Variants of an antibody Fv against a Cro/CI family transcriptional regulator

The target is a Cro/CI family transcriptional regulator from Betaproteobacteria.

Target sequence, possibly a single domain: MNLQEYLNSKGRGSTTALAKSIGAHVPDVSRWAEGKRPCPPWRCLKIEKYTNGVVSRKDLRPFDYKKHWPELEDAHDDN

Starting Fv, with heavy (HC) and light (LC) chains each numbered sequentially: VH: QVQLQESGPGLVKPSQTLSLTCSFSGFLFSSGSVGIGWIRQPSGKGLEWLAYIHSKGFILYNPSLKSRLTISKDTSKNQVSLKITSVTAADTAVYFCARKRSRYADYWGQGTLVTVSS VL: DIQMTQSTSSLSASVGDRVTITCRASQRITGYLAWYQQKPGKAVKLLIYYANELKSGVPSRFSGSGSGTDYTLTISSLQQEDFATYFCQQGLRSLGTFGQGTKLEIK

All structures and effects on binding are a computational model's best guesses, and none has been measured.

(1) HC R99Y replaces a CDR-H3 arginine that only grazes target Asp77 and Asp78. With this mutation, predicted binding improves over the starting design, and the variant becomes the incumbent. Tyr99 has no persistent contact with the target, and HC Phe58 loses its contact with target Ser9. The contacts do not explain the gain, which may arise indirectly from the shape of the loop.

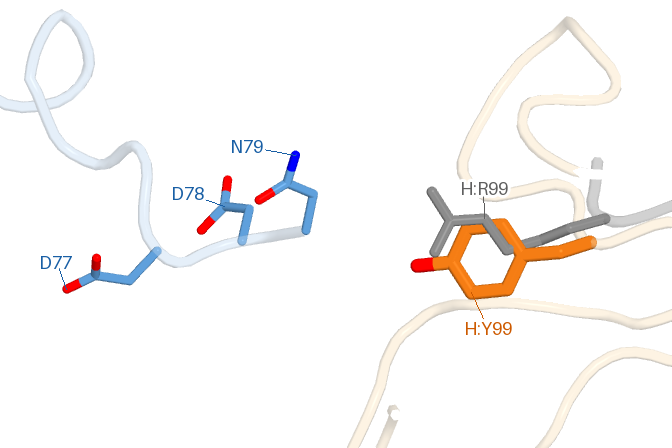
HC R99Y beside target Asp77, Asp78 and Asn79, with the old side chain in gray, the new one in orange and target residues in blue. In every panel, a dashed line is a polar contact in that particular model; the discussion ignores those that don't recur across predictions.

(2) LC S94Q lengthens a CDR-L3 residue whose backbone hydrogen-bonds to target Gln4. In the model, the mutation seems to hurt binding, so Ser94 stays. Gln94 keeps the backbone bond and adds no contact. A longer side chain may be harder to accommodate where the main chain lies so close to the target.

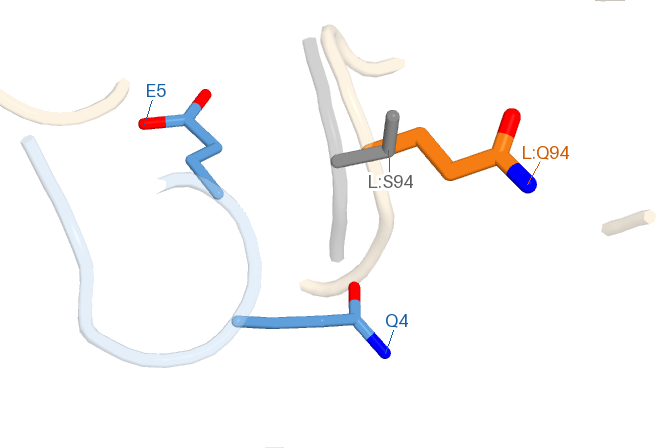
LC S94Q beside target Gln4 and Glu5.

(3) HC F58Y adds a hydroxyl to a CDR-H2 ring that rests against target Met1, Tyr6, Lys10 and Val54. If it is introduced, binding is expected to improve, and the variant takes over as the incumbent, with R99Y retained. Tyr58 meets the same four residues, whose hydrocarbon portions suit a broad nonpolar side chain. No new hydrogen bond appears, so the contacts leave its advantage over phenylalanine unexplained.

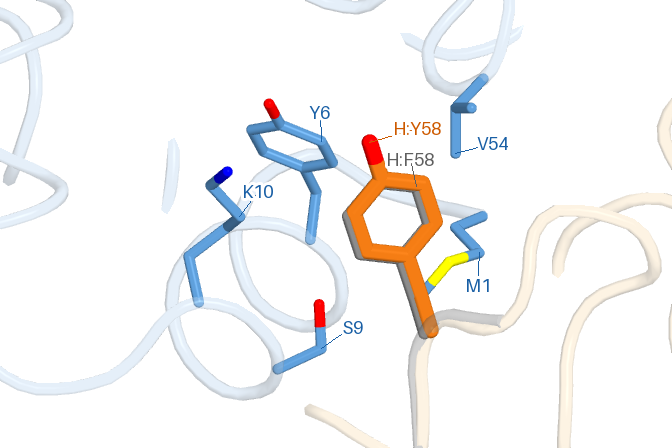
HC F58Y with target Met1, Tyr6, Ser9, Lys10 and Val54.

(4) HC Y58V puts a short, branched residue in place of the ring spanning target Met1, Tyr6, Lys10 and Val54. The variant's computed affinity falls far below that of the incumbent, which keeps Tyr58. Val58 reaches only Met1 and Val54. HC Lys56 gains contact with target Val54, but HC His54, HC Leu60 and LC Leu92 part from target Met1, Asn8 and Gly35, respectively. Valine is probably too short to reach the helix bearing Tyr6 and Lys10, and the surrounding interface loosens.

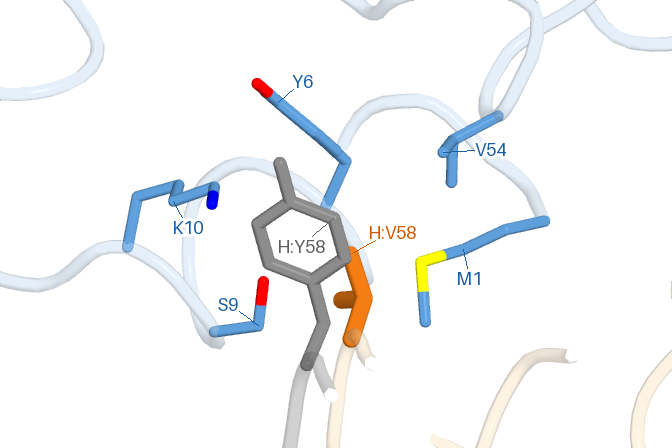
HC Y58V with target Met1, Tyr6, Ser9, Lys10 and Val54.

(5) HC D106K reverses the charge of a CDR-H3 residue in marginal contact with target Asp78 and Asn79. The Fv ends up with weaker predicted binding, and Asp106 is kept. Lys106 hydrogen-bonds to the backbone of Asp78 and lies against Asn79, while the backbone bond from LC Leu95 to target Glu5 disappears. New contacts with the target's presumably flexible tail may be worth less than the lost bond to its helix.

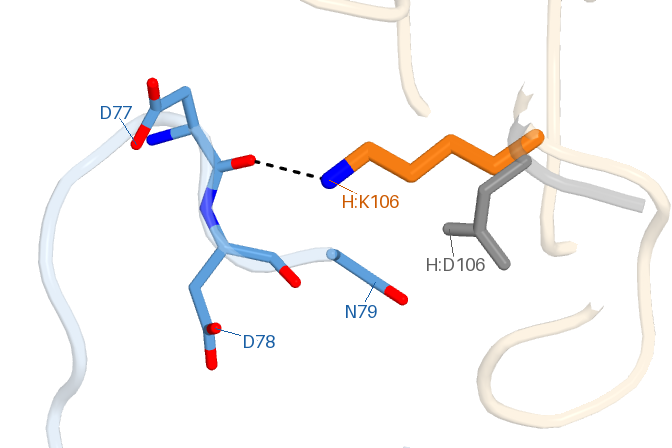
HC D106K near target Asp77, Asp78 and Asn79.

(6) HC K56F replaces a CDR-H2 lysine that hydrogen-bonds to the backbone of target Asn52. The prediction marks it as strongly affinity-reducing, and the incumbent stands. The model cannot place this variant on the target reliably, so no new contacts can be assigned. Phenylalanine has no side-chain donor for a backbone carbonyl, and its rigid ring may also fit poorly where a flexible chain lay.

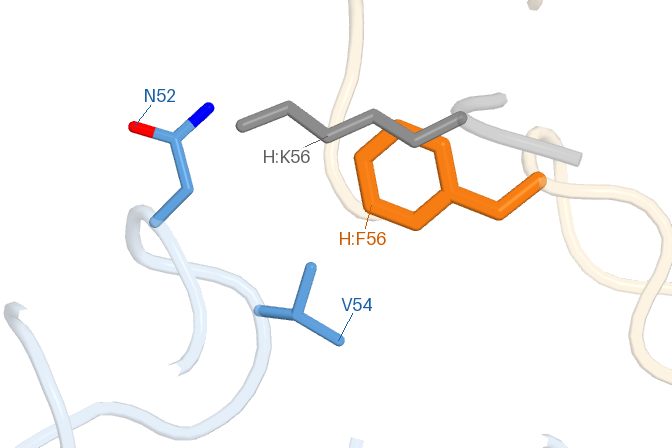
HC K56F with target Asn52 and Val54.

(7) HC L60K introduces a charge at a CDR-H2 leucine nestled against target Met1, Glu5, Asn8 and Ser9. Modelled binding suffers severely, and Leu60 is retained. No dependable binding geometry emerges. Although nearby Glu5 might seem a natural partner for lysine, it already pairs with HC Lys100 in the starting complex. Position 60 more likely needs compact, nonpolar packing against the helix.

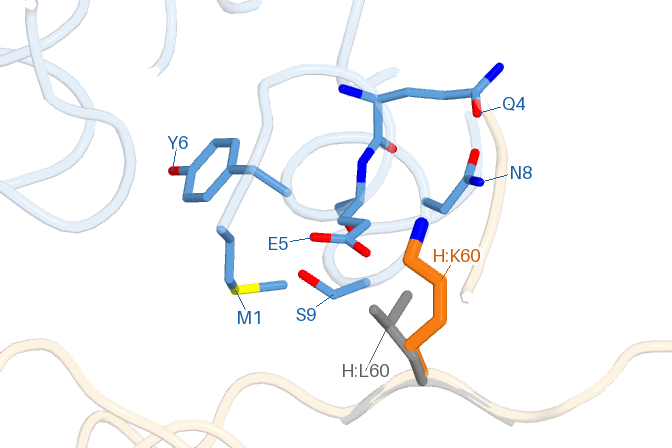
HC L60K, superposed on the incumbent's pose, with target Met1, Glu5, Asn8 and Ser9.

(8) HC Y58L exchanges the tyrosine touching target Met1, Tyr6, Lys10 and Val54 for an aliphatic residue. In the model it seems roughly binding-neutral, and the incumbent keeps Tyr58. Leu58 gives up Lys10 but holds Met1, Tyr6 and Val54, and LC Ser94 gains a backbone hydrogen bond to target Asn2. A ring is apparently dispensable here. The contrast with valine suggests that reaching Tyr6 matters more than reaching Lys10.

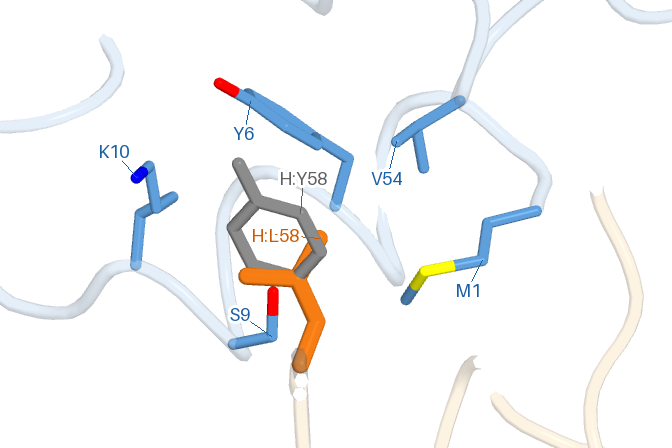
HC Y58L with target Met1, Tyr6, Ser9, Lys10 and Val54.

(9) HC Y52V shortens a CDR-H2 residue whose ring lies against target Met1. If this mutation is made, binding is predicted to weaken greatly, so Tyr52 stays. Val52 makes no lasting target contact. LC Tyr49 parts from target Asn79 and LC Leu95 loses its backbone bond to target Glu5, although HC Lys56 picks up target Val54. Tyr52 probably helps enclose Met1, and the LC losses suggest that it also steadies the seating of the whole Fv.

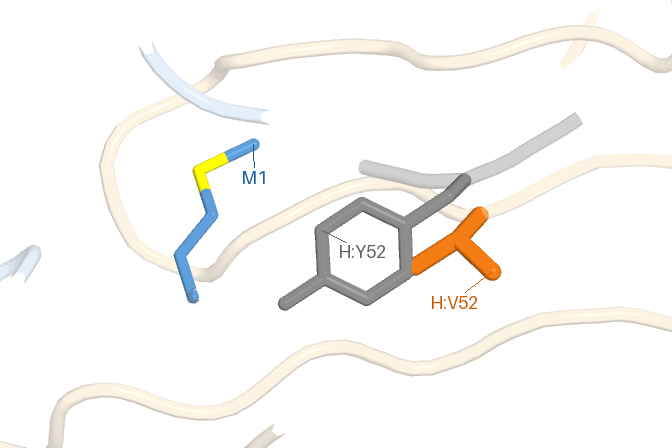
HC Y52V beside target Met1.

(10) LC Y32S substitutes a small polar residue for the CDR-L1 tyrosine covering target Pro62 and Phe63. Predicted affinity is sharply decreased relative to the incumbent, and the mutation is dropped. The variant's position on the target is too uncertain for contacts to be read. Aromatic rings stack well with both proline and phenylalanine, and serine presumably offers too little surface to take over that role.

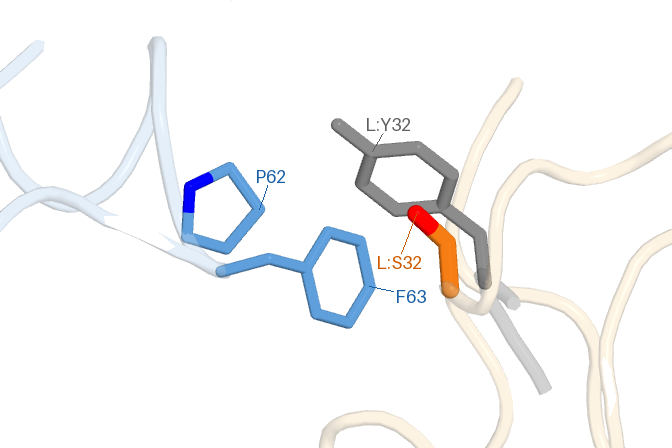
LC Y32S with target Pro62 and Phe63.

(11) LC T30N alters a CDR-L1 threonine that just brushes target Phe63. The Fv is predicted to bind about as well as before, and Thr30 remains. Asn30 makes only glancing contact with target Gly35 and Phe63. The position appears to lie on the rim of the interface, where one small polar residue can stand in for another.

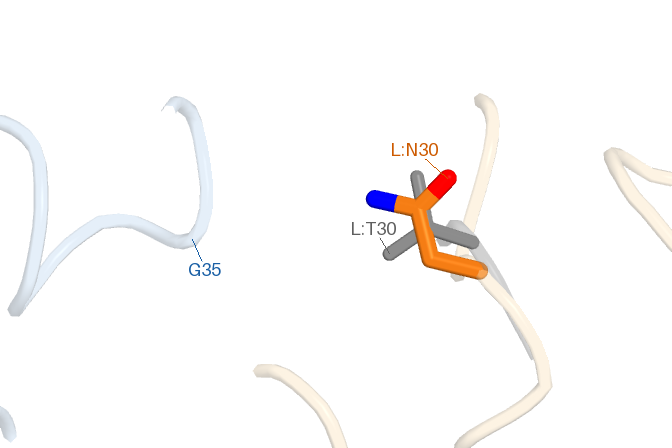
LC T30N near target Gly35.

(12) HC L60H places an imidazole where leucine meets target Met1, Glu5, Asn8 and Ser9. The computed effect is strongly affinity-reducing, and Leu60 is kept. The Fv adopts a different pose, with His60 against target Asp78 instead of the helix. Together with L60K, this suggests that the original site accepts polar replacements for leucine poorly. The new contact reflects a rearranged complex and does not add to the old interface.

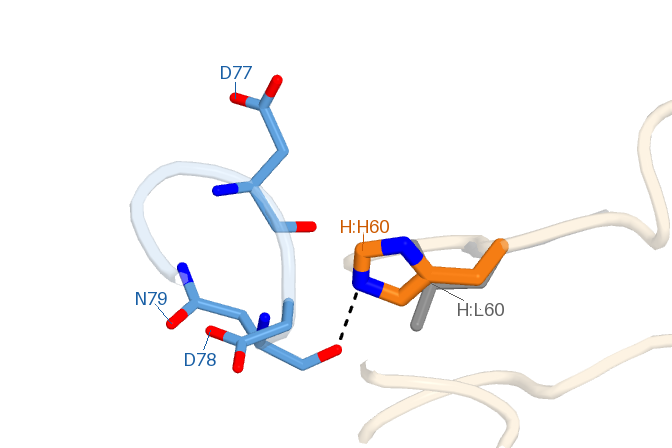
HC L60H, with the incumbent superposed on the variant's pose, near target Asp77, Asp78 and Asn79.

(13) LC S94K brings a long, cationic side chain to the residue whose backbone bonds to target Gln4. Predicted binding suffers heavily, leaving the incumbent unchanged. The model settles on no convincing complex. Both glutamine and lysine thus fare worse than serine, consistent with limited room. A positive charge next to LC Arg93 may account for the larger penalty with lysine.

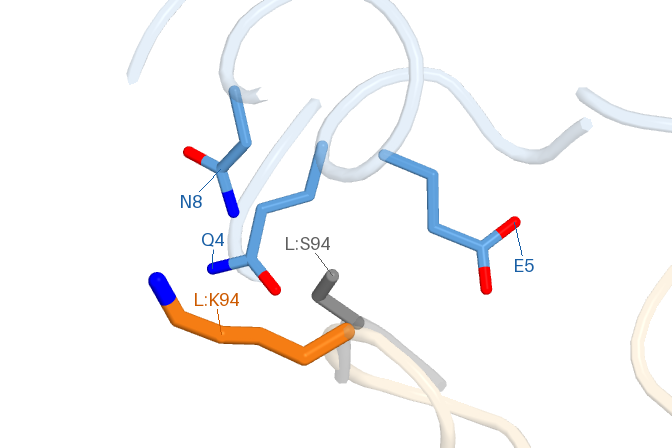
LC S94K, superposed on the incumbent's pose, with target Gln4, Glu5 and Asn8.

(14) HC Y58W enlarges the ring that sits against target Met1, Tyr6, Lys10 and Val54. The mutation seems to hurt modelled binding badly and is not carried forward. No trustworthy pose is available to show the cause, but the fused indole rings are plausibly too bulky. The site appears to have a size window that admits leucine, phenylalanine and tyrosine, with valine below it and tryptophan above.

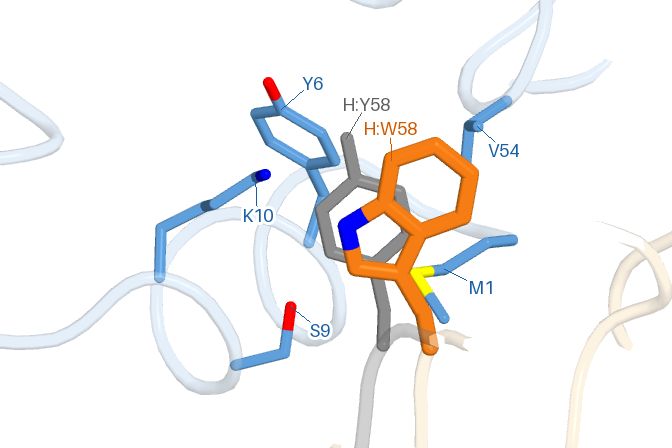
HC Y58W with target Met1, Tyr6, Ser9, Lys10 and Val54.

(15) LC Y32N swaps the ring lying over target Pro62 and Phe63 for a short amide. If it is introduced, binding is expected to become much weaker, so Tyr32 is retained. Asn32 touches Phe63 but not Pro62. LC Tyr49, Leu92 and Arg93 also lose their packing against target Asn79, Gly35 and Glu34, respectively, while HC Lys56 gains target Val54. As with serine, a small polar residue seems unable to anchor the LC on this loop.

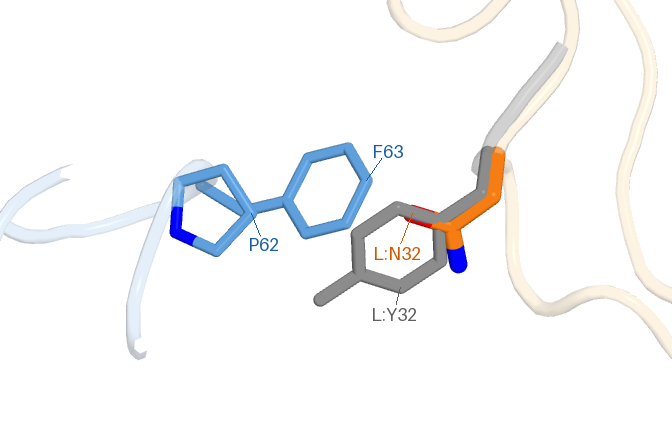
LC Y32N with target Pro62 and Phe63.

(16) LC Y50L replaces a CDR-L2 tyrosine that also leans on target Pro62 and Phe63. The variant roughly matches the incumbent in predicted affinity, and Tyr50 stays. Leu50 preserves both contacts, which suggests that this position needs a sizeable hydrophobic surface and that an aliphatic side chain can supply it.

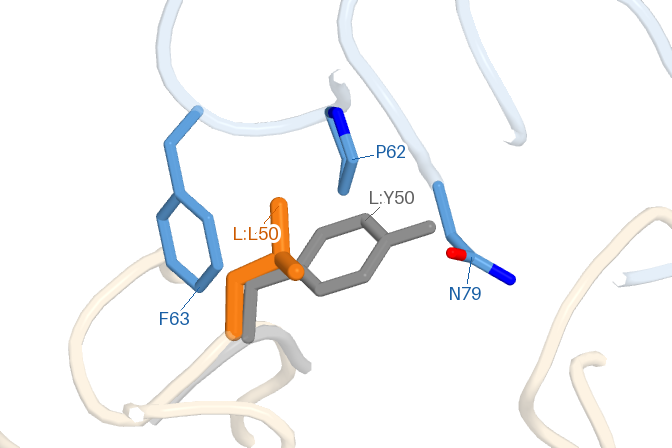
LC Y50L with target Pro62, Phe63 and Asn79.

(17) HC S33N extends a CDR-H1 residue that hydrogen-bonds to the backbone of target Gly53. The Fv ends up binding better in the model, and this variant becomes the incumbent. Asn33 bonds to the backbones of both Gly53 and Val54 and rests against Val54, which HC Lys56 now contacts as well. The amide, reaching farther than a hydroxyl and carrying separate donor and acceptor groups, probably matches this exposed main chain more fully.

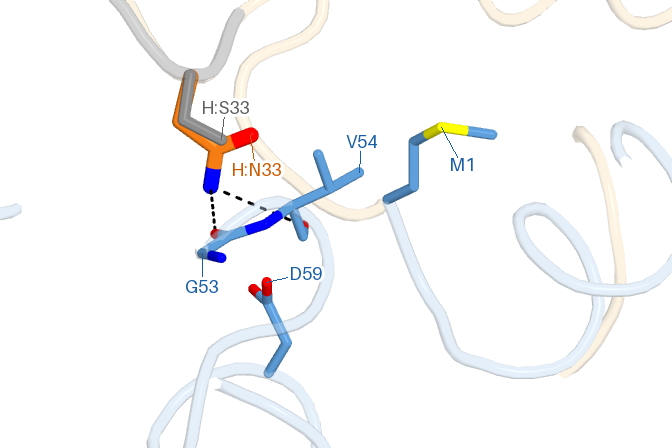
HC S33N with target Met1, Gly53, Val54 and Asp59.

The best design overall is HC S33N/F58Y/R99Y with the LC unchanged. Its interface is modelled with confidence, and its predicted binding is far better than that of the starting Fv.

Final sequence: VH: QVQLQESGPGLVKPSQTLSLTCSFSGFLFSSGNVGIGWIRQPSGKGLEWLAYIHSKGYILYNPSLKSRLTISKDTSKNQVSLKITSVTAADTAVYFCAYKRSRYADYWGQGTLVTVSS VL: DIQMTQSTSSLSASVGDRVTITCRASQRITGYLAWYQQKPGKAVKLLIYYANELKSGVPSRFSGSGSGTDYTLTISSLQQEDFATYFCQQGLRSLGTFGQGTKLEIK

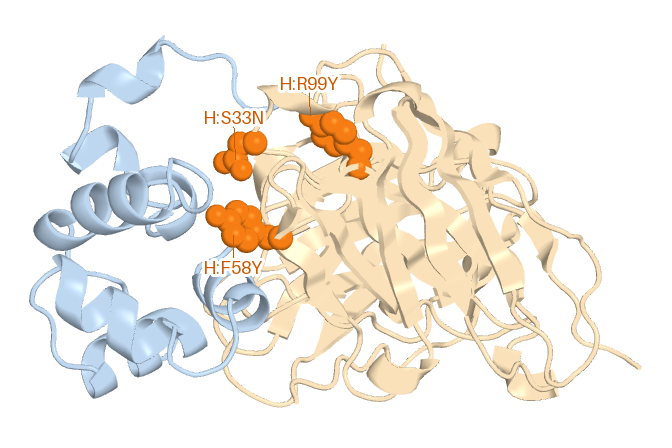
The final complex, with the target in pale blue, the Fv in pale orange and side chains that differ from the start as orange spheres.

The predictions favor a binder that covers two largely nonpolar patches on this target. The first, around target Met1, Val54 and the adjoining helix, takes a large ring at HC 52, leucine at HC 60 and tyrosine or leucine at HC 58, with HC His54 alongside. The second, target Pro62 and Phe63, takes tyrosine at LC 32 and tyrosine or leucine at LC 50.

Around these patches, the model favors side chains that hydrogen-bond to the backbone of target Asn52 to Val54, namely HC Asn33 and Lys56, and a small residue at LC 94 beside target Gln4. It also prefers tyrosine to arginine at HC 99, for reasons the contacts do not reveal. The salt bridge from HC Lys100 to target Glu5 and the hydrogen bond from HC Ser102 to target Asp59 appear in both the starting and final designs, though no variant tests them.

The changes to avoid, by these predictions, are shrinking HC 52, HC 58 or LC 32 to a short side chain, placing tryptophan at HC 58 or phenylalanine at HC 56, making HC 60 polar, lengthening LC 94, and putting lysine at HC 106, even though it adds contacts with the target's tail.